Researcher: The starting design is an antibody Fv against the HIT domain of the aprataxin-like protein from Schizosaccharomyces pombe. How does it sit?

Target: LKVYIESPESYKNVIYYDDDVVLVRDMFPKSKMHLLLMTRDPHLTHVHPLEIMMKHRSLVEKLVSYVQGDLSGLIFDEARNCLSQQLTNEALCNYIKVGFHAGPSMNNLHLHIMTLDHVSPSL

Starting design: VH: QVQLVQSGAEVKKPGASVKVSCKAFGYNFTLYTIHWVRQAPGQGLEWVGWIYIYMGRKNYAQKFQGRVTMTRDTSISTAYMELSRLRSDDTAVYYCARDEPYTGGFDIWGQGTMVTVSS VL: DIQMTQSPSSVSASVGDRVTIACRASESISNNLNWYQQRPGKAPQLLIYAASSLQSGVPSRFSGSGSGTDFTLTINSLQPEDFATYYCQQAWSDHFTFGGGTKLEIK

Modeller: H: and L: mark the binder's heavy and light chains, each numbered sequentially; unprefixed residues are the target's. H:Asp99 forms a salt bridge with Lys12, flanked by H:Trp50 and L:Phe96. CDR-H2 meets the Ile15–Tyr17 strand, while H:Leu31 and H:Tyr102 reach Arg25 and the helix bearing Glu78. All structures and binding effects here are computed, not measured, and may be mistaken.

Researcher: Does H:Y52F/H:R57H/H:D99Q/L:D94M improve binding over the start?

Modeller: No, predicted binding declines sharply. No reliable pose emerges. The mutations remove the charge facing Lys12 and alter three residues that hydrogen-bonded to target backbone; any could matter.

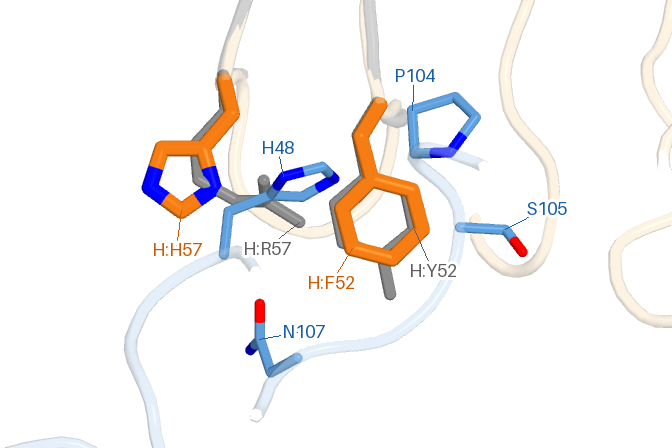
H:R57H/H:Y52F near His48, Pro104 and Asn107, old binder overlaid on the new pose, with old side chains gray, new ones orange and target residues blue. Throughout, dashed lines are the polar contacts of just the one model drawn; only those that persist from model to model count as bonds in the text.

Researcher: Is H:L31K/H:Y54F neutral?

Modeller: No, it is predicted to be very detrimental. Both original residues touched helical Leu74. Lysine may suit that nonpolar contact poorly, but the new pose is uncertain.

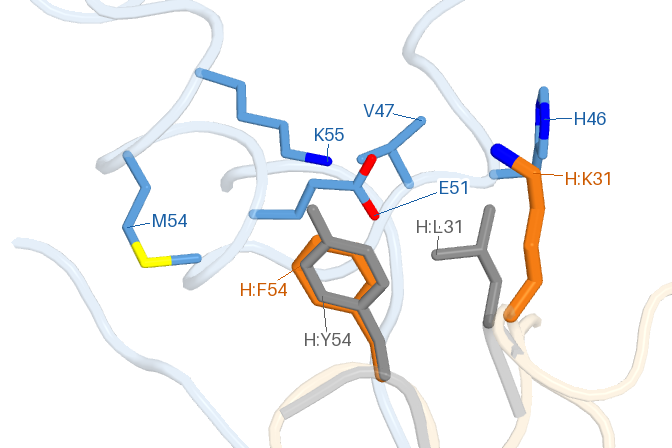
H:L31K/H:Y54F near His46, Glu51 and Met54, old binder overlaid on the new pose.

Researcher: Is H:N28Q/H:L31K bad news?

Modeller: Yes, modelled binding suffers badly, with no dependable pose. H:Asn28 only grazed the target, so suspicion falls on the recurring H:L31K, though neither step isolates it.

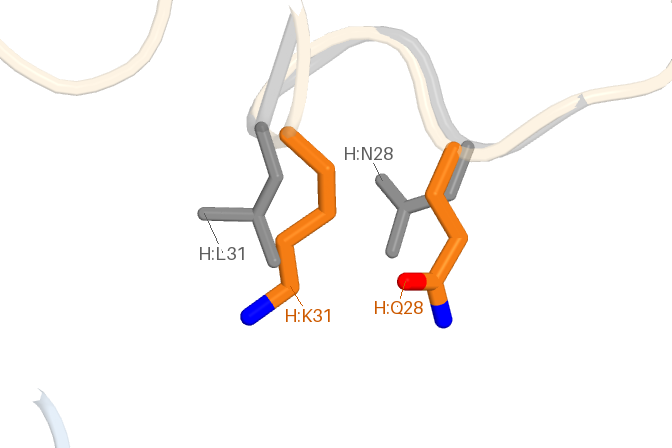
H:L31K/H:N28Q, old binder overlaid on the new pose.

Researcher: Does H:M55L/H:P101T/L:S53N/L:F96Y count as a gain?

Modeller: No, it is a large predicted loss. H:Met55 lay against Tyr16 and Tyr17, H:Pro101 against Arg25 and L:Phe96 against Lys12. Losing proline might loosen CDR-H3, but no trustworthy pose shows the cause.

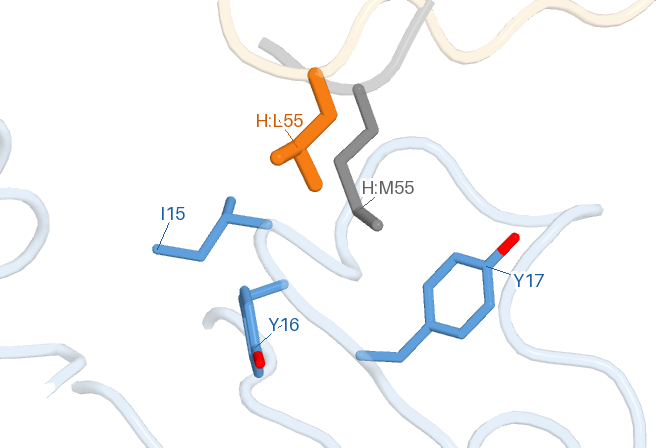
H:M55L with Ile15, Tyr16 and Tyr17.

Researcher: If we make H:Y54M/H:Y102E, do we lose affinity?

Modeller: Yes, expected affinity falls steeply, and placement becomes uncertain. H:Tyr102 touched Arg25 and Cys82 and hydrogen-bonded to Glu78. Glutamate lacks the ring and might repel Glu78.

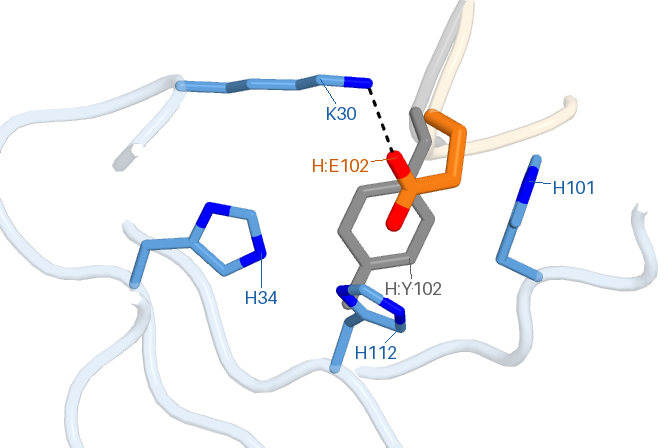
H:Y102E near Lys30, His34 and His101, old binder overlaid on the new pose.

Researcher: Does H:Y52I/L:F96E improve on the best design so far?

Modeller: No, predicted binding is on a par. H:Ile52 touches Lys12 instead of bonding to Ile15's backbone, while L:Glu96 trades packing for a salt bridge with Lys12. These may offset each other. The starting design stays.

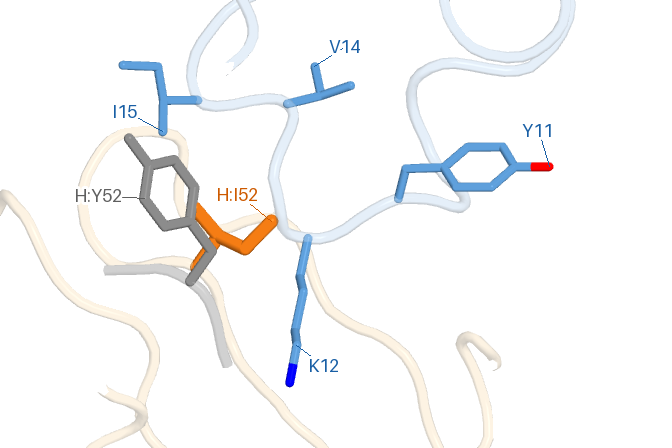
H:Y52I with Tyr11, Lys12, Val14 and Ile15.

Researcher: Is H:R57T/L:D94S neutral?

Modeller: No, it is predicted to be beneficial, and both mutations carry forward. H:Thr57 keeps contact with Glu9 and Tyr17 but loses arginine's hydrogen bonds to target backbone. L:Ser94 gives up Tyr11 and Lys12 and merely brushes Ser10. These contacts don't explain the gain.

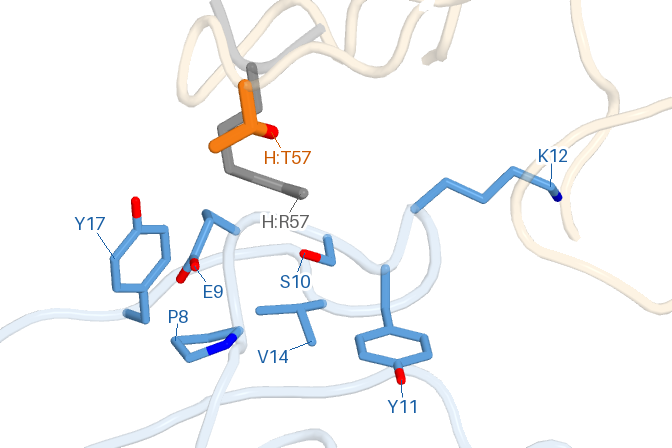
H:R57T with Glu9, Tyr11, Val14 and Tyr17.

Researcher: Is H:Y52V/H:Y54V/H:M55A/H:T57F bad news?

Modeller: Yes, computed binding suffers greatly, without a settled pose. Three CDR-H2 side chains shrink, plausibly uncovering the Ile15–Tyr17 strand and Leu74, while the fourth grows.

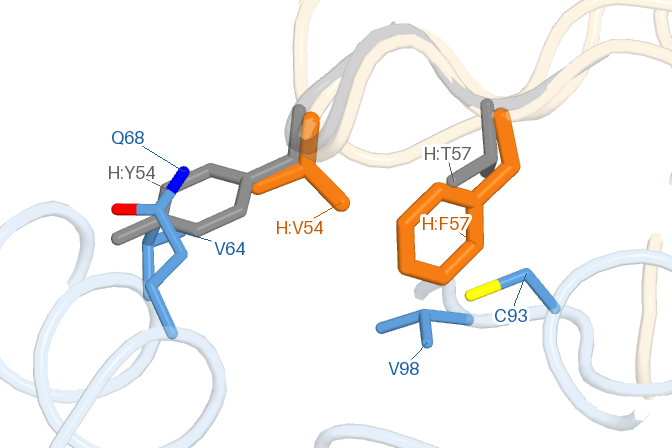
H:Y54V/H:T57F near Val64, Gln68 and Cys93, old binder overlaid on the new pose.

Researcher: Should H:Y32N/H:T103D/H:F106L/L:N31I be considered a gain?

Modeller: No, it loses predicted binding. H:Asn32 drops tyrosine's hydrogen bond to Asn81, and H:Tyr102 shifts from the helix toward Pro29 and His34. H:Asp103 adds a salt bridge to Lys12, apparently not enough. The other two positions make no lasting contact.

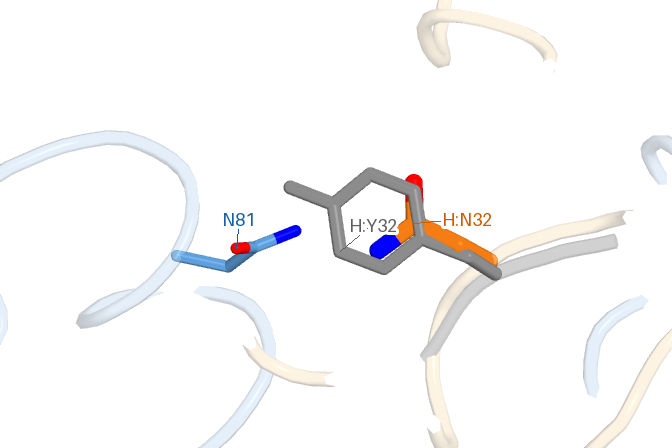
H:Y32N with Asn81.

Researcher: Do we lose affinity with H:Y32N/H:P101N/H:T103D/H:G105A?

Modeller: Yes, predicted affinity falls a long way. Replacing both a glycine and the proline against Arg25 could reshape CDR-H3, though the pose is too uncertain to tell.

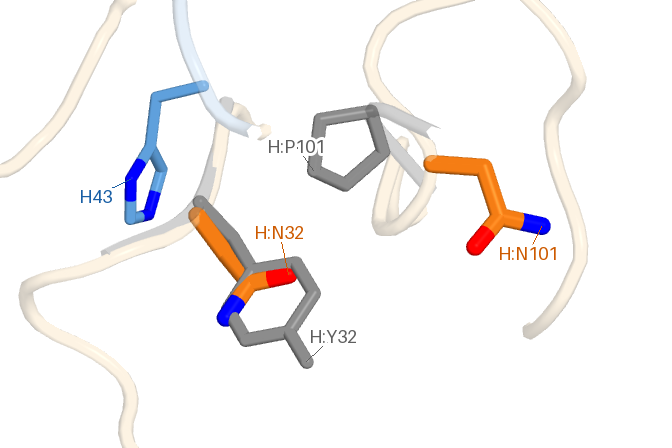
H:P101N/H:Y32N near His43, old binder overlaid on the new pose.

Researcher: Does H:W50D/H:Y52L/H:P101Y/H:Y102R improve binding?

Modeller: No, modelled binding declines severely, with no convincing pose. Three contacting aromatics disappear, including the tryptophan covering Ser10–Lys12, and the new arginine might repel Arg25.

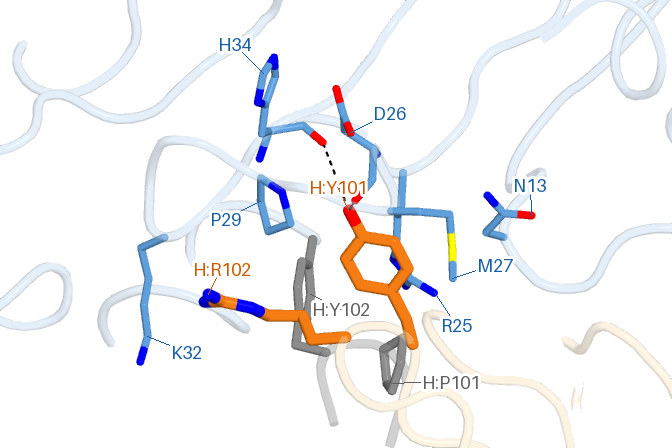
H:Y102R/H:P101Y with Arg25, Asp26, Pro29 and His34.

Researcher: Is H:Y32H/L:A91S neutral?

Modeller: Yes, about neutral in the prediction, and not adopted. Histidine, another polar ring, preserves the hydrogen bond to Asn81; L:Ser91, like the alanine, has no steady partner.

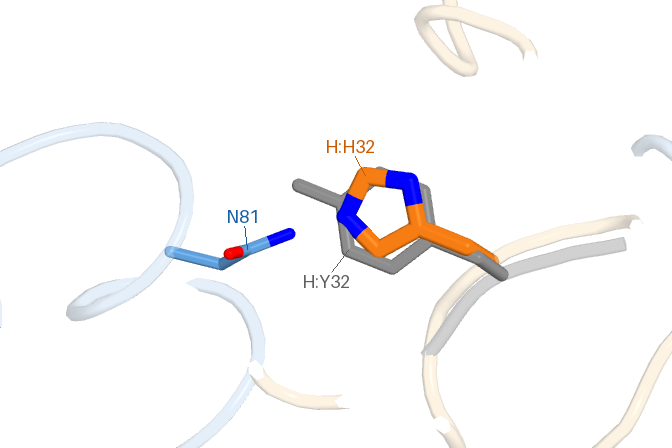
H:Y32H with Asn81.

Researcher: Is H:L31E/H:W50Q bad news?

Modeller: Yes, predicted binding suffers heavily, and the pose is unresolved. H:Leu31 rested on Asp77, which could repel glutamate, and glutamine lacks tryptophan's broad face for Ser10–Lys12.

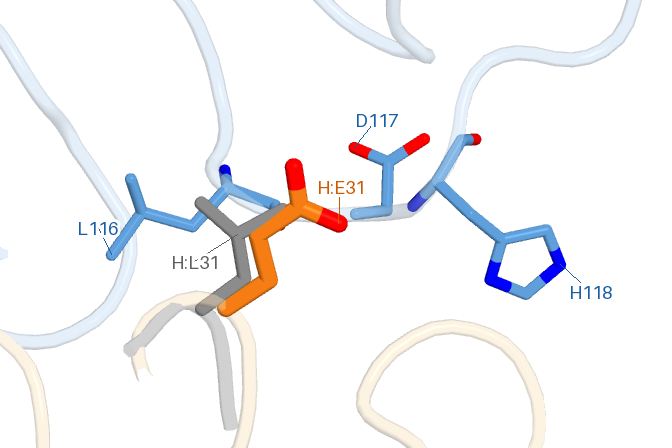
H:L31E near Leu116, Asp117 and His118, old binder overlaid on the new pose.

Researcher: Is H:T57Y/L:S94N a gain-of-binding variant?

Modeller: No, it loses computed binding. Yet H:Tyr57 adds hydrogen bonds to the backbone of Tyr11 and Val14, and L:Asn94 to that of Ser10. The contacts don't account for the loss; extra hydrogen bonds need not repay the cost of displacing water.

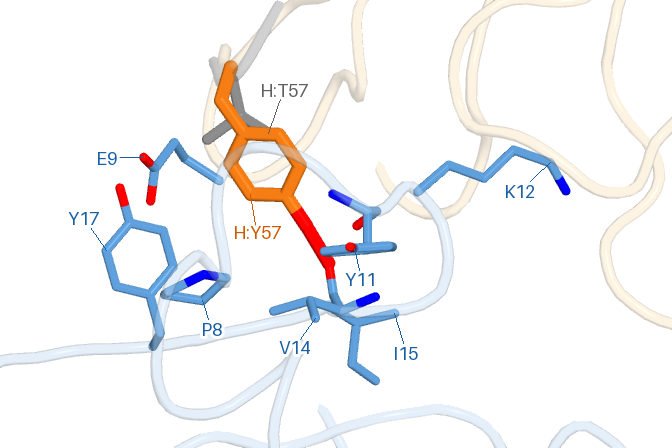
H:T57Y with Glu9, Tyr11, Val14 and Tyr17.

Researcher: If we make H:D99E/L:F96Y, do we lose affinity?

Modeller: No, predicted affinity is kept, and the best design so far stands. The longer acid still pairs with Lys12, and L:Tyr96 adds a hydrogen bond to it without evident net benefit.

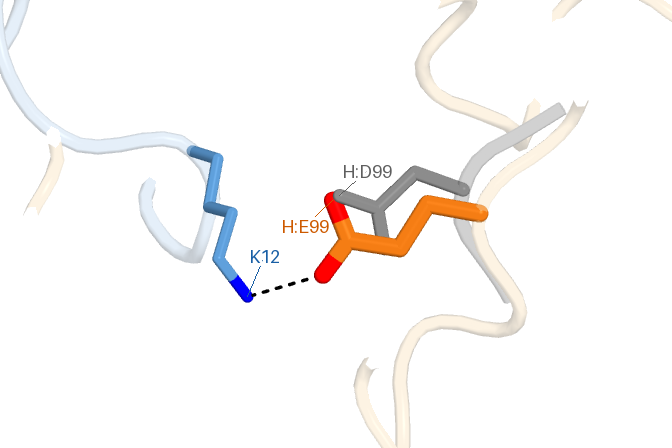
H:D99E with Lys12.

Researcher: Does H:Y32N/L:H95L improve binding?

Modeller: No, modelled binding is on a par, so neither is kept. H:Asn32 lets go of Asn81, and L:Leu95 makes no stable contact. The Asn81 bond looks dispensable, suggesting that the earlier losses with H:Y32N involved its companion mutations.

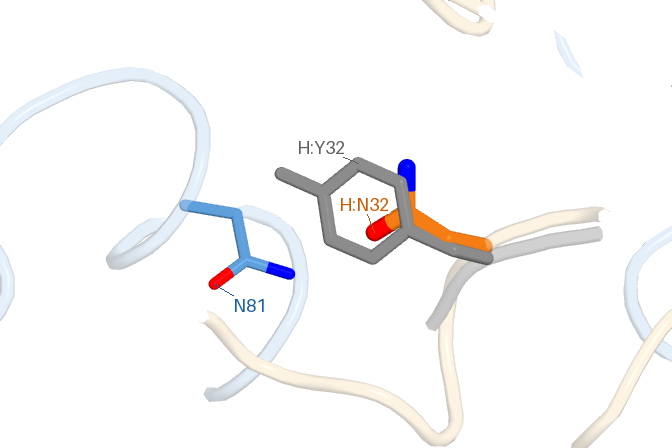
H:Y32N with Asn81.

Researcher: Is H:Y32H/L:N32L/L:W92Y/L:F96Y neutral?

Modeller: No, it is predicted to help, and all four carry forward. L:Tyr92 rests against Met27, which the tryptophan no longer touched steadily, and L:Leu32 brushes it. L:Tyr96 hydrogen-bonds to Lys12, while H:His32 only skims Asn81. Since H:Y32H and L:F96Y each appeared in neutral steps, nonpolar cover for Met27 is a plausible but unproven explanation.

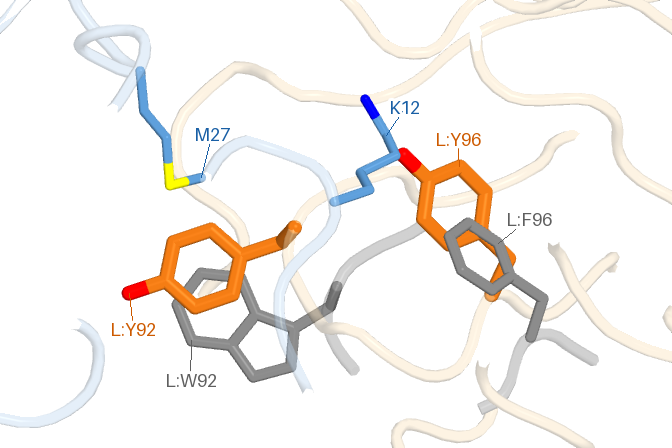
L:F96Y/L:W92Y with Lys12 and Met27.

Researcher: Is H:T57I/L:S94L bad news?

Modeller: Yes, expected binding suffers greatly. H:Ile57 still touches Glu9 and Tyr17. L:Leu94 lies against Ser10 and Tyr11 but loses the hydrogen bond serine now makes to Ser10's backbone, and H:Asn59 loses its own. This polar edge may resist greasy side chains.

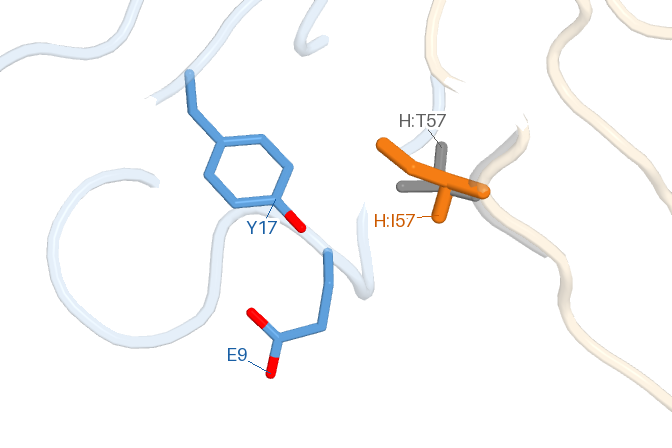
H:T57I with Glu9 and Tyr17.

Researcher: Does H:Y54R/L:Y96F count as a gain?

Modeller: Yes, a slight predicted gain, and both are kept. H:Arg54 maintains contact with Leu74, presumably through its aliphatic stem. The restored L:Phe96 touches Lys12 without the hydrogen bond, and L:Leu32 settles onto Met27. Neither mutation can take sole credit.

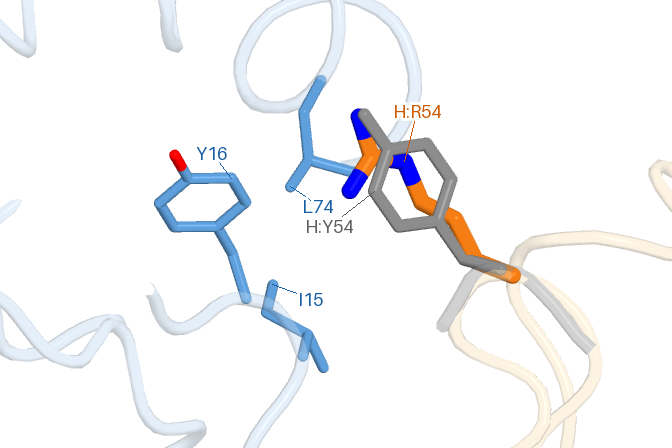
H:Y54R with Ile15, Tyr16 and Leu74.

Researcher: Which design is best overall?

Modeller: That one, carrying H:Y32H/H:Y54R/H:R57T/L:N32L/L:W92Y/L:D94S. It is predicted to bind far better than the start, with a confidently modelled interface.

Final design: VH: QVQLVQSGAEVKKPGASVKVSCKAFGYNFTLHTIHWVRQAPGQGLEWVGWIYIRMGTKNYAQKFQGRVTMTRDTSISTAYMELSRLRSDDTAVYYCARDEPYTGGFDIWGQGTMVTVSS VL: DIQMTQSPSSVSASVGDRVTIACRASESISNLLNWYQQRPGKAPQLLIYAASSLQSGVPSRFSGSGSGTDFTLTINSLQPEDFATYYCQQAYSSHFTFGGGTKLEIK

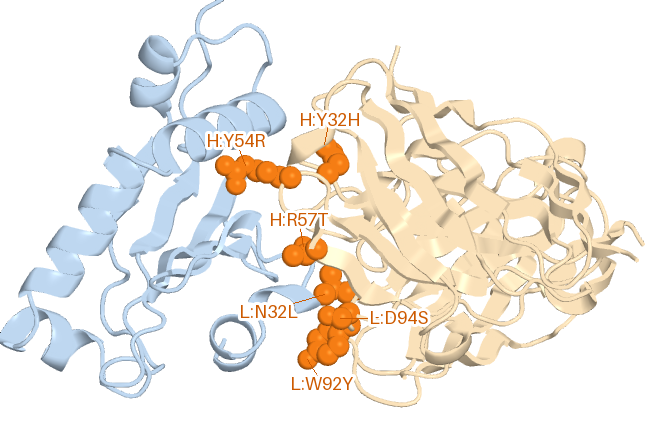
The final complex, target pale blue and binder pale orange, with side chains that differ from the start as orange spheres.

Researcher: What does this target want from a binder?

Modeller: The predictions favor surrounding Lys12 with an acid, H:Asp99 or glutamate, and the rings of H:Trp50 and L:Phe96, though the last tolerates alternatives. They favor H:Tyr52 and H:Met55 along the Ile15–Tyr17 strand, H:Leu31, H:Pro101 and H:Tyr102 around Arg25, and nonpolar surface from L:Leu32 and L:Tyr92 over the Met27–Phe28 loop. Beside Glu9 and Ser10, the small polar pair H:Thr57 and L:Ser94 fares best.

Because mutations came in groups, the cautions are inferences: avoid charge in place of H:Leu31, bulky or greasy replacements for that small pair, and stripping the central aromatics or the CDR-H3 proline.